# Fitting a nanobody to a LytTR family regulator

The surface this nanobody covers lies near the C-terminus of its target, a LytTR family two-component transcriptional regulator from Bacteroidota. It takes in a short strand, the loops on either side, part of a helix and the end of the chain.

Target sequence: MQPCRILIVEDESLVAMDMERMLTHIGYEVLPNVNNYDEALQLLDTTKPDLVLLDINLNDTKTGIDLSQRIQQQYKLPFIYITSHSDKTTVDQAIVTKPSGYLLKPFDENDLYTAIEVALSNFSGKQSNHHQQEAALVCKDALFIKNDKNFVRVDIDDICWIESEHNYLYIISPKGKHIIRSNFRDFQQQVPAAKFIQVHKSYVINLDKVEAFSHTDITINGKEIPLSRLYKDDFFACMKRIL

Starting nanobody: EVQLVESGGGLVQPGGSLRLSCAASGRVSDLLIMAWYRQAPGKGRELVAGILVFDIIKYADSVKGRFTISRDNAKNTLYLQMNSLRPEDTAVYYCVASEFIFIRRRFSFEDQYAYWGQGTLVTVSS

Co-folded model of the target and the binder:
Amino acid sequence: MQPCRILIVEDESLVAMDMERMLTHIGYEVLPNVNNYDEALQLLDTTKPDLVLLDINLNDTKTGIDLSQRIQQQYKLPFIYITSHSDKTTVDQAIVTKPSGYLLKPFDENDLYTAIEVALSNFSGKQSNHHQQEAALVCKDALFIKNDKNFVRVDIDDICWIESEHNYLYIISPKGKHIIRSNFRDFQQQVPAAKFIQVHKSYVINLDKVEAFSHTDITINGKEIPLSRLYKDDFFACMKRIL
Amino acid sequence: EVQLVESGGGLVQPGGSLRLSCAASGRVSDLLIMAWYRQAPGKGRELVAGILVFDIIKYADSVKGRFTISRDNAKNTLYLQMNSLRPEDTAVYYCVASEFIFIRRRFSFEDQYAYWGQGTLVTVSS
């Protein structure tokens, strides 16, 4: 599998070097760094990156906002602004370009990883949900659930079961409970179908976590989950393969 | 609640045959597994044969080919046909059942069986 290829467009050489170090440590392939509009276009034409990290202010007559507009029009790639700017005018101008992310300096490796994974998931997938603050993002083998201003990683293999209540899903793991605005249909389209099965109108379970079962109950992590008659035959078919 | 009553034990010569019966009553439809255990004098209990939901049948190695487990759902009765009996088959035979299947502790783990019959003695001697 080829690593994700990232182009950095940043005129501050120390920041560019620090980003390259972080990205390489995570496992991304980092293309040659560039610090201006024209060099960025040359690399976009010749190297075909998967994602662009760019500063709004470049040492050039054109800005990162100008570059992002060209990327949208011609290259159709996800891009993330990496910048010191937080003033309202600059943020308003950047948001209009519909970036895949906006990350303020200073940031750590986890901030950078999360921003990139969210951007890649949103860009390569279809429109999944309306607002990030009300939904989770499924990237690779994990959920990224919004918690205030950051996303919390929940490994899919750690999930024990999911409960539905109104427009919310409660994701239950040994380490705690997380709440997202979603439904079972959307959730199950994003996770491995072989692992997760509905067993009740209000419960989806992880088959790998089943400890015991009867005609009416499933035991997971010491808790009894109801098994309703409507879902029993499909659940028993899965258990037959394991027995 | 389920009650299990065994019958069919007795004295038989080596090479002979016996058929054990276990009549189940009560909430029998809740059961997912039924089995036969035995306990020889001075020894621990061991699994002989079991039937799980889905008609999965398992036998102890010592009885394969000689014993046959079956179930009559209309009569709620579990059977153990024992052929080619040997002196080492001498034991009290227990019918057991459970409403639960434990994924890591299947047939051979006796703690999973909530219901035990009184037992029926099988003696194989000359």
């Amino acid at each position: 599998m080829q690593p994700c290829r990232i182009l950095i467009v940043e005129d501050e050489s120390l920041v560019a070097m620090d980003m390259e170090r972080m990205l390489t440590h995570i496992g991304y392939e980092v293309l040659p760094n560039v610090n201006n509009y024209d060099e960025a276009l040359q690399l976009l034409d010749t190297t075909k990156p998967d994602l662009v990290l760019l500063d709004i202010n470049l040492n050039d007559t054109k800005t990162g906002i100008d570059l992002s507009q060209r990327i949208q029009q011609q290259y159709k790639l996800p891009f993330i602004y990496i910048t010191s700017h937080s003033d309202k005018t600059t943020v308003d101008q950047a948001i209009v370009t519909k970036p895949s992310g906006y990350l303020l300096k200073p940031f750590d490796e986890n901030d950078l990883y999360t921003a990139i994974e969210v951007a890649l998931s949103n860009f390569s997938g279809k429109q999944s949900n309306h607002h990030q603050q009300e939904a989770a993002l499924v990237c690779k083998d994990a959920l990224f659930i919004k918690n205030d201003k950051n996303f919390v990683r929940v490994d899919i293999d750690d999930i024990c079961w999911i409960e539905s209540e109104h427009n919310y899903l409660y994701i239950i793991s040994p380490k705690g409970k997380h709440i997202i605005r979603s439904n079972f249909r959307d959730f199950q389209q994003q996770v491995p179908a072989a692992k997760f099965i509905q067993v009740h109108k209000s419960y989806v379970i992880n088959l790998d976590k089943v400890e015991a079962f009867s005609h009416t109950d499933i035991t997971i992590n010491g808790k009894e989950i109801p098994l309703s008659r409507l879902y029993k035959d499909d659940f028993f078919a899965c258990m037959k393969r394991i027995l | 609640e389920v009650q299990l009553v065994e019958s069919g034990g007795g004295l038989v010569q080596p090479g002979g045959s016996l058929r054990l019966s276990c009549a189940a009553s009560g909430r029998v439809s809740d059961l997912l597994i039924m089995a036969w255990y035995r306990q020889a004098p001075g020894k621990g209990r061991e699994l002989v044969a079991g039937i799980l939901v889905f008609d999965i049948i398992k036998y102890a190695d010592s009885v394969k080919g000689r014993f046959t487990i079956s179930r009559d759902n209309a009569k709620n009765t579990l059977y153990l046909q024992m052929n080619s009996l040997r002196p080492e088959d001498t034991a009290v035979y227990y019918c057991v059942a459970s409403e639960f299947i434990f994924i890591r502790r299947r047939f051979s783990f006796e703690d999973q069986y909530a219901y035990w019959g009184q037992g029926t003695l099988v003696t194989v001697s000359s």

Numbering runs sequentially along each chain rather than by an antibody scheme, and every residue numbered above 200 belongs to the target. All structures and binding effects here are computed, not measured. Each round makes one change to the parent, the best design so far.

## Round 1: L32Y

What happens when tyrosine replaces Leu32 in the nanobody's CDR1?

Result: Predicted binding is far weaker. Leucine nestles against the target's Phe213, Ser214, His215 and Phe236. The larger, more polar tyrosine may not fit there, but this variant cannot be placed reliably, so its contacts are unknown.

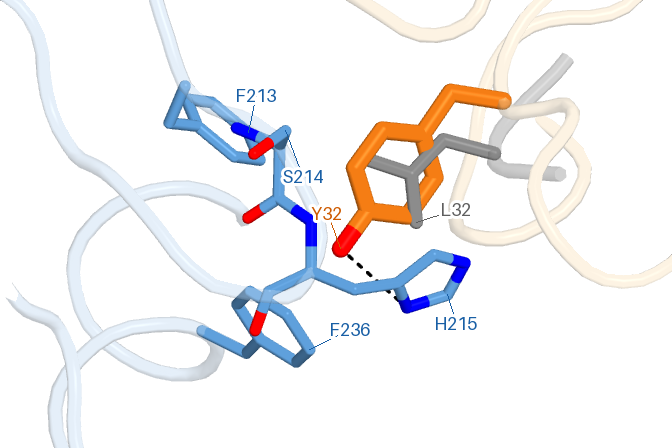
L32Y, with the old side chain in gray, the new one in orange, and target residues Phe213, Ser214, His215 and Phe236 in blue. Throughout, dashed lines are the polar contacts of just the one model drawn; a bond that most other predictions lack is treated as absent in the text.

## Round 2: I103H

How does histidine fare in place of Ile103 in CDR3?

Result: The variant ranks lower. The backbone hydrogen bond with Glu211 survives, but contacts with Val210 and Phe213 give way to one with Ile242, and the binder's Ile101 loses Leu243. A polar ring probably suits this hydrophobic spot less well.

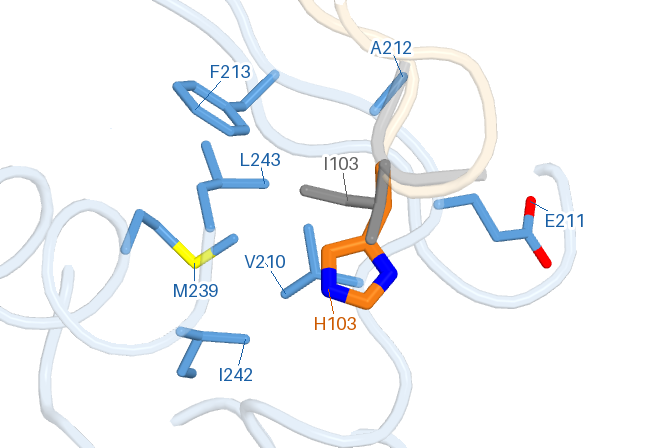
I103H among target residues including Val210, Glu211, Phe213 and Ile242.

## Round 3: F100V

What comes of trimming Phe100 in CDR3 to valine?

Result: The modelled interface improves, and F100V joins the parent. Phenylalanine rests on Ser214, whereas valine only grazes Ala212, Phe213 and Ser214. The ring appears dispensable, though these contacts do not explain the gain.

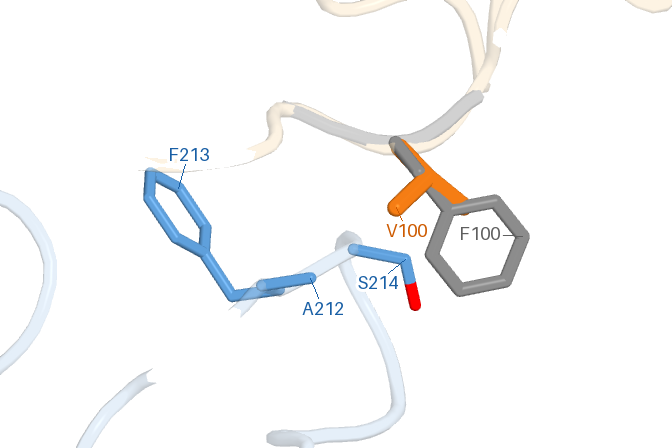
F100V beside the target's Ala212, Phe213 and Ser214.

## Round 4: I56L

Does it matter if Ile56 in CDR2 becomes its isomer, leucine?

Result: The ranking holds about level, so Ile56 stays. Either side chain lies against Leu243. Elsewhere, the binder's Leu31 gains a backbone hydrogen bond to His215, while its Phe54 loses touch with Leu243.

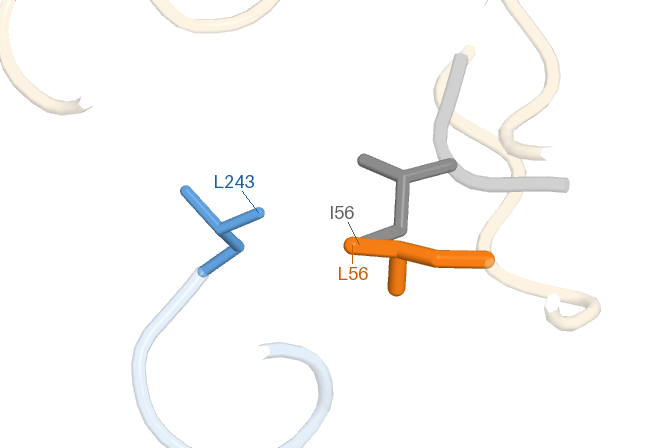
I56L next to the target's Leu243.

## Round 5: F102Y

What does adding a hydroxyl to Phe102 in CDR3 do?

Result: The change is predicted to boost binding and is carried forward. Both rings sit on Ala212, and no new contact accounts for the difference. Tyrosine's polar tip may simply be better suited to a partly exposed position.

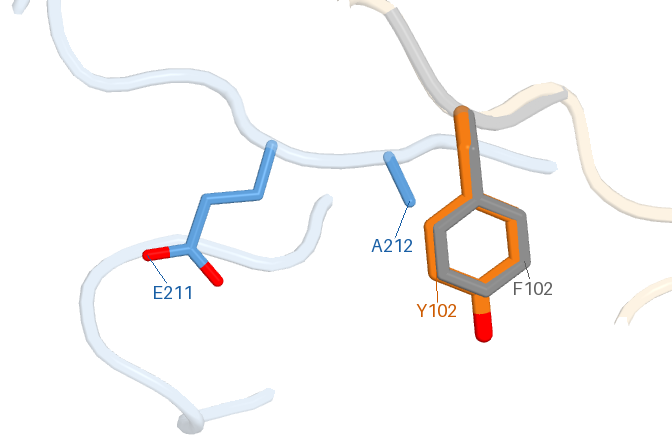
F102Y with the target's Glu211 and Ala212.

## Round 6: L52N

How does polar asparagine compare with Leu52 in CDR2?

Result: This is a better predicted binder, and it becomes the parent. Leucine presses against Leu243, which asparagine only brushes, and the binder's Ile101 now makes contact with that residue. One reading is that the change lets the target's last residue settle against CDR3.

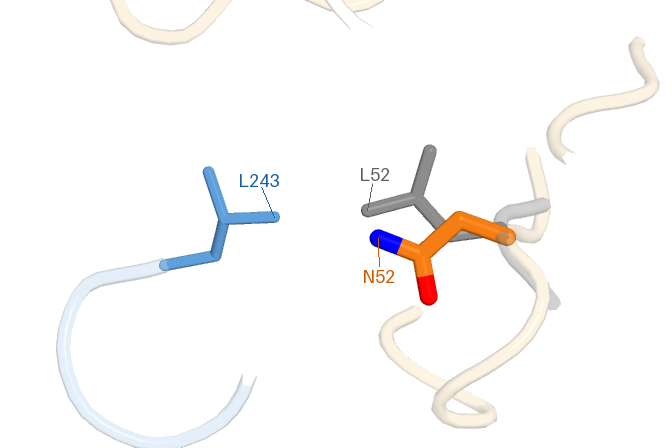
L52N near the target's Leu243.

## Round 7: F54V

What if Phe54 in CDR2 becomes valine?

Result: The modelled interface deteriorates sharply. In the parent, the ring spans strand, helix and chain end, touching Phe213, Phe236, Met239, Lys240 and Leu243. Valine reaches only Phe236 and Lys240, probably leaving a gap, even though the binder's Ile103 picks up Met239.

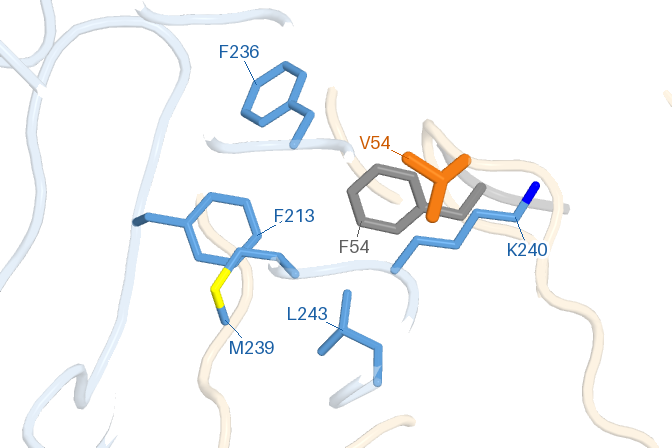
F54V amid the target's Phe213, Phe236, Met239, Lys240 and Leu243.

## Round 8: F54L

How does leucine do at the same position?

Result: It ranks far below the parent. Leucine keeps the helix contacts but misses Phe213 and Leu243, and the binder's Ile101 also loses Leu243. Its Ile103 gains Met239 and Leu243, and its Asp55 forms a salt bridge with Lys240, yet these apparently cannot make up for the ring.

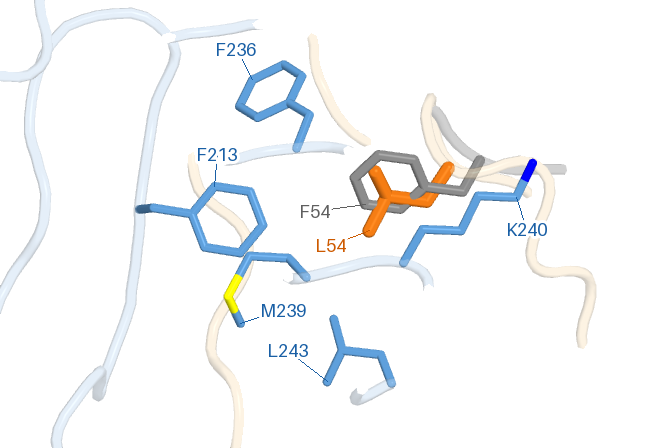
F54L with the target's Phe213, Phe236, Met239, Lys240 and Leu243.

## Round 9: I101Y

What follows from putting tyrosine at Ile101 in CDR3?

Result: Predicted binding is weaker. Both residues form a backbone hydrogen bond with Phe213 and lie against Phe213 and Leu243, so the contacts leave the drop unexplained. The bulkier ring may fit the same space less comfortably.

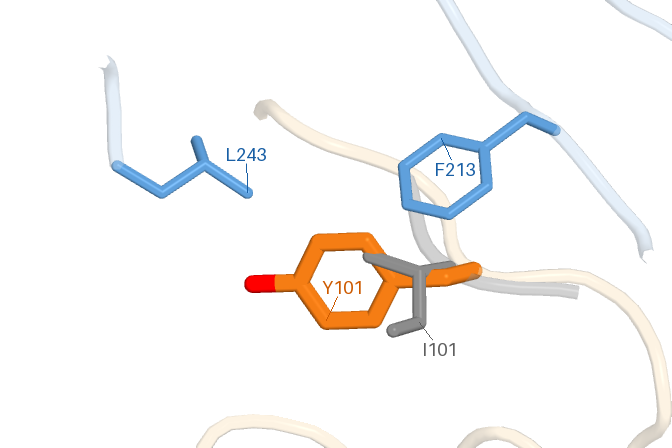
I101Y beside the target's Phe213 and Leu243.

## Round 10: S29Q

Does lengthening Ser29 in CDR1 to glutamine make a difference?

Result: Predicted binding is essentially unchanged, and the parent keeps serine. Both residues hydrogen-bond to His215 through the backbone, an interaction that needs no particular side chain.

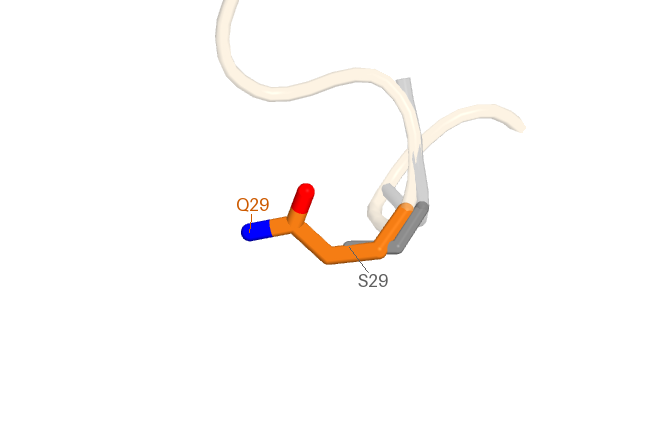
S29Q, with no target residue close enough to draw.

## Round 11: S29T

What about threonine, which adds a methyl group to Ser29?

Result: It ranks about even with the parent and is not adopted. The backbone bond to His215 persists, and the methyl adds no contact.

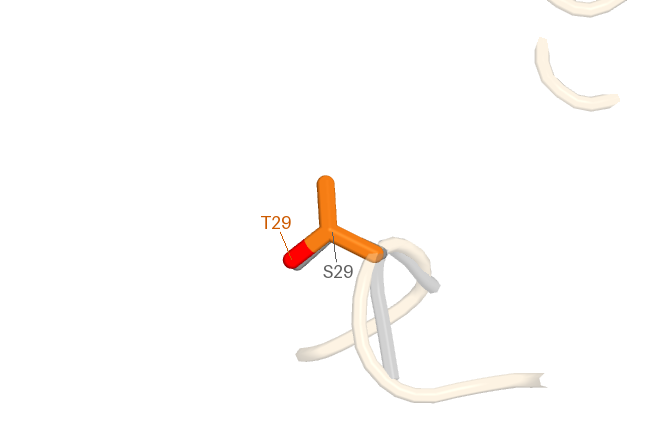
S29T, with no target residue in drawing range.

## Round 12: L32F

How does the design respond to phenylalanine at Leu32?

Result: It becomes a much poorer predicted binder. The ring touches the same target residues as leucine, but the binder's Phe54 loses Phe236 and Met239. Extra bulk here seems to disturb a neighbor's fit against the helix.

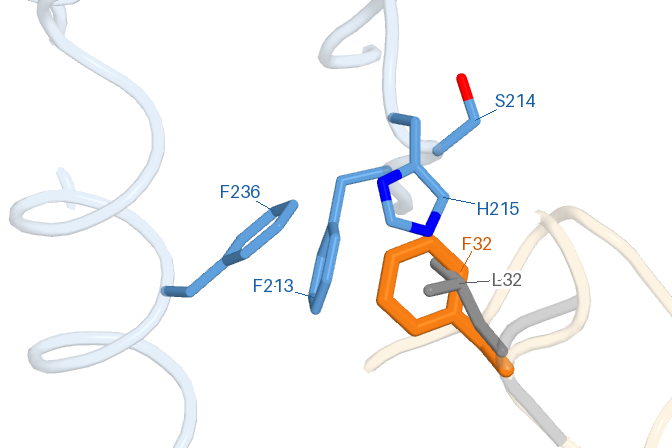
L32F among the target's Phe213, Ser214, His215 and Phe236.

## Round 13: L32H

And histidine, a smaller and more polar ring, at Leu32?

Result: The change is predicted to diminish binding greatly. Histidine retains Ser214 and His215 but loses Phe213 and Phe236, leucine's hydrophobic partners. That loss likely outweighs the shifts elsewhere in the binder, where Asp30 meets His215 and Ile103 replaces Ile101 against Leu243.

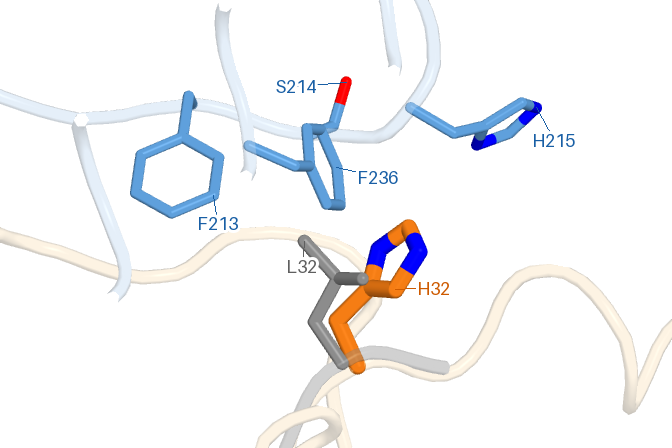
L32H with the target's Phe213, Ser214, His215 and Phe236.

## Round 14: F54M

What does flexible methionine do in place of Phe54?

Result: Predicted binding is much weaker. Methionine reaches Phe213, Met239 and Lys240 and adds a backbone hydrogen bond to Lys240, but gives up Phe236 and Leu243. The binder's Ile103 gains Met239 and Leu243 as Ile101 loses Leu243. A slender chain presumably cannot fill the space as a broad ring does.

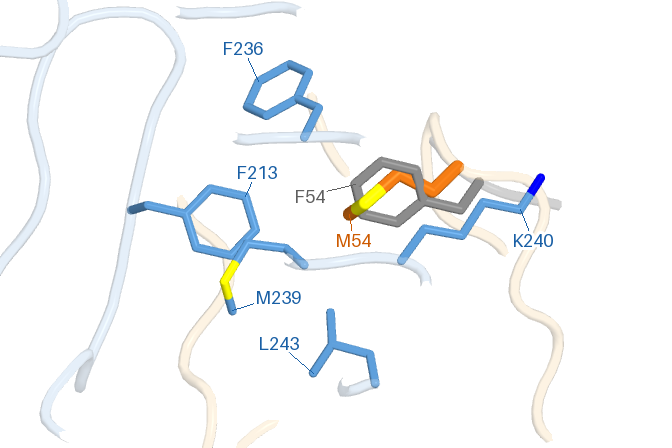
F54M amid the target's Phe213, Phe236, Met239, Lys240 and Leu243.

## Round 15: S29K

Does a positively charged lysine at Ser29 matter?

Result: The modelled interface is about as good as before, so serine remains. Lysine keeps the backbone bond to His215 and finds no partner for its charge on the target.

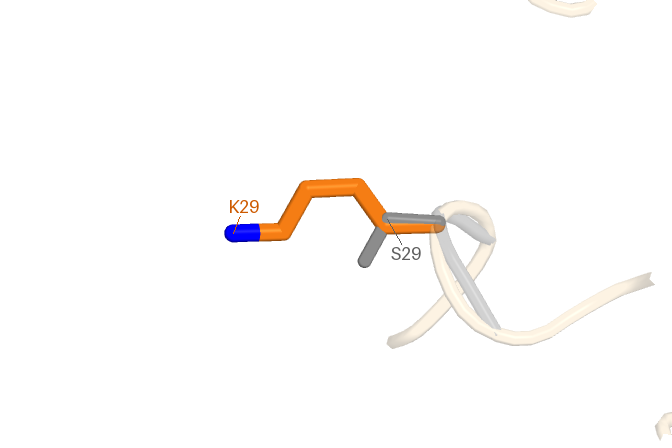
S29K, with no target residue near enough to show.

## Round 16: I103F

What happens when Ile103 becomes phenylalanine?

Result: The variant ranks far lower. The ring keeps Val210 and the backbone bond with Glu211, but trades Phe213 for Ile242 and Leu243, while the binder's Ile101 loses Leu243. Histidine causes both of these losses too, suggesting that shape matters here as well as hydrophobicity.

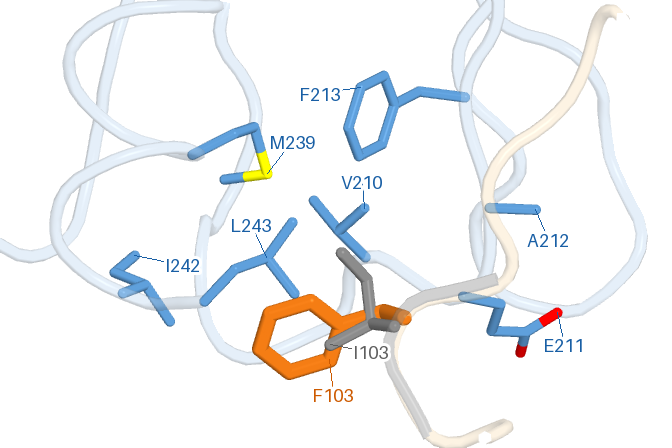
I103F among target residues including Val210, Phe213, Ile242 and Leu243.

## Round 17: L32V

How does valine, one carbon smaller, compare with Leu32?

Result: The modelled interface deteriorates. Valine touches only His215, apparently too short to reach Phe213, Ser214 and Phe236. The binder's Leu31 gains a backbone hydrogen bond to His215, which does not appear to compensate.

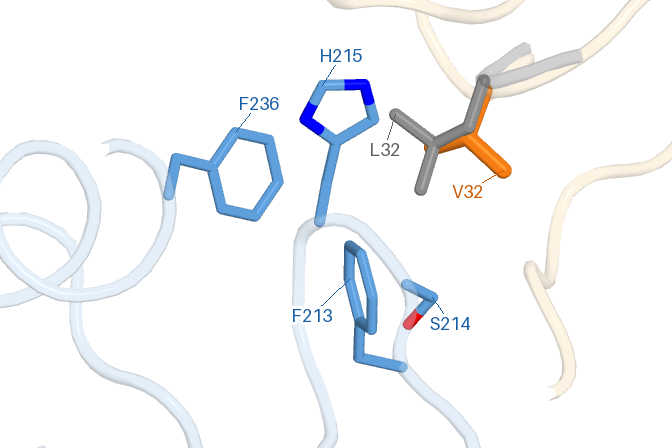
L32V beside the target's Phe213, Ser214, His215 and Phe236.

## The design with F100V, F102Y and L52N

The best design of the series carries these three changes. It ranks far higher than the start, and its interface is predicted with confidence.

Final sequence: EVQLVESGGGLVQPGGSLRLSCAASGRVSDLLIMAWYRQAPGKGRELVAGINVFDIIKYADSVKGRFTISRDNAKNTLYLQMNSLRPEDTAVYYCVASEVIYIRRRFSFEDQYAYWGQGTLVTVSS

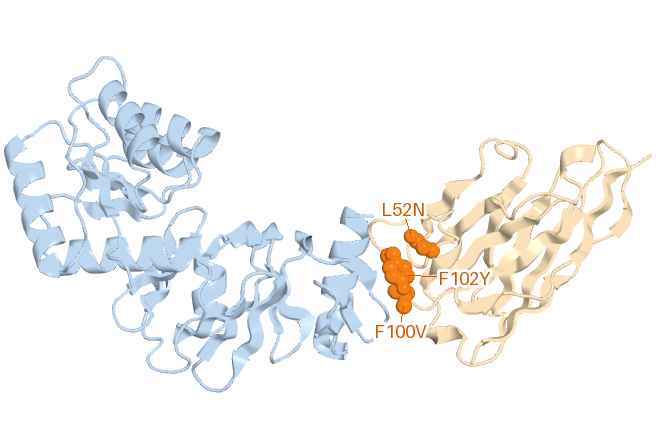
The whole final complex, with the target in pale blue, the binder in pale orange and the side chains that differ from the start as orange spheres.

## What this target wants from a binder

The predictions favor closely fitted hydrophobic side chains around the target's Phe213, Phe236 and Leu243. Binder position 54 does best with phenylalanine, which bridges strand and helix more fully than valine, leucine or methionine. Position 32 favors leucine over the shorter valine, and by a wide margin over every ring tried.

In CDR3, the models favor isoleucine at both 101 and 103, with backbone hydrogen bonds to the target strand at Phe213 and Glu211. The rings tried there preserve those bonds and still rank lower, so backbone pairing alone seems insufficient.

Around this core, predicted binding is stronger with a small valine at 100, tyrosine at 102 and polar asparagine at 52. Position 56 accepts isoleucine or leucine, and position 29 tolerates varied polar side chains. The changes to avoid, on these predictions, are rings at 32, 101 or 103 and smaller side chains at 32 or 54.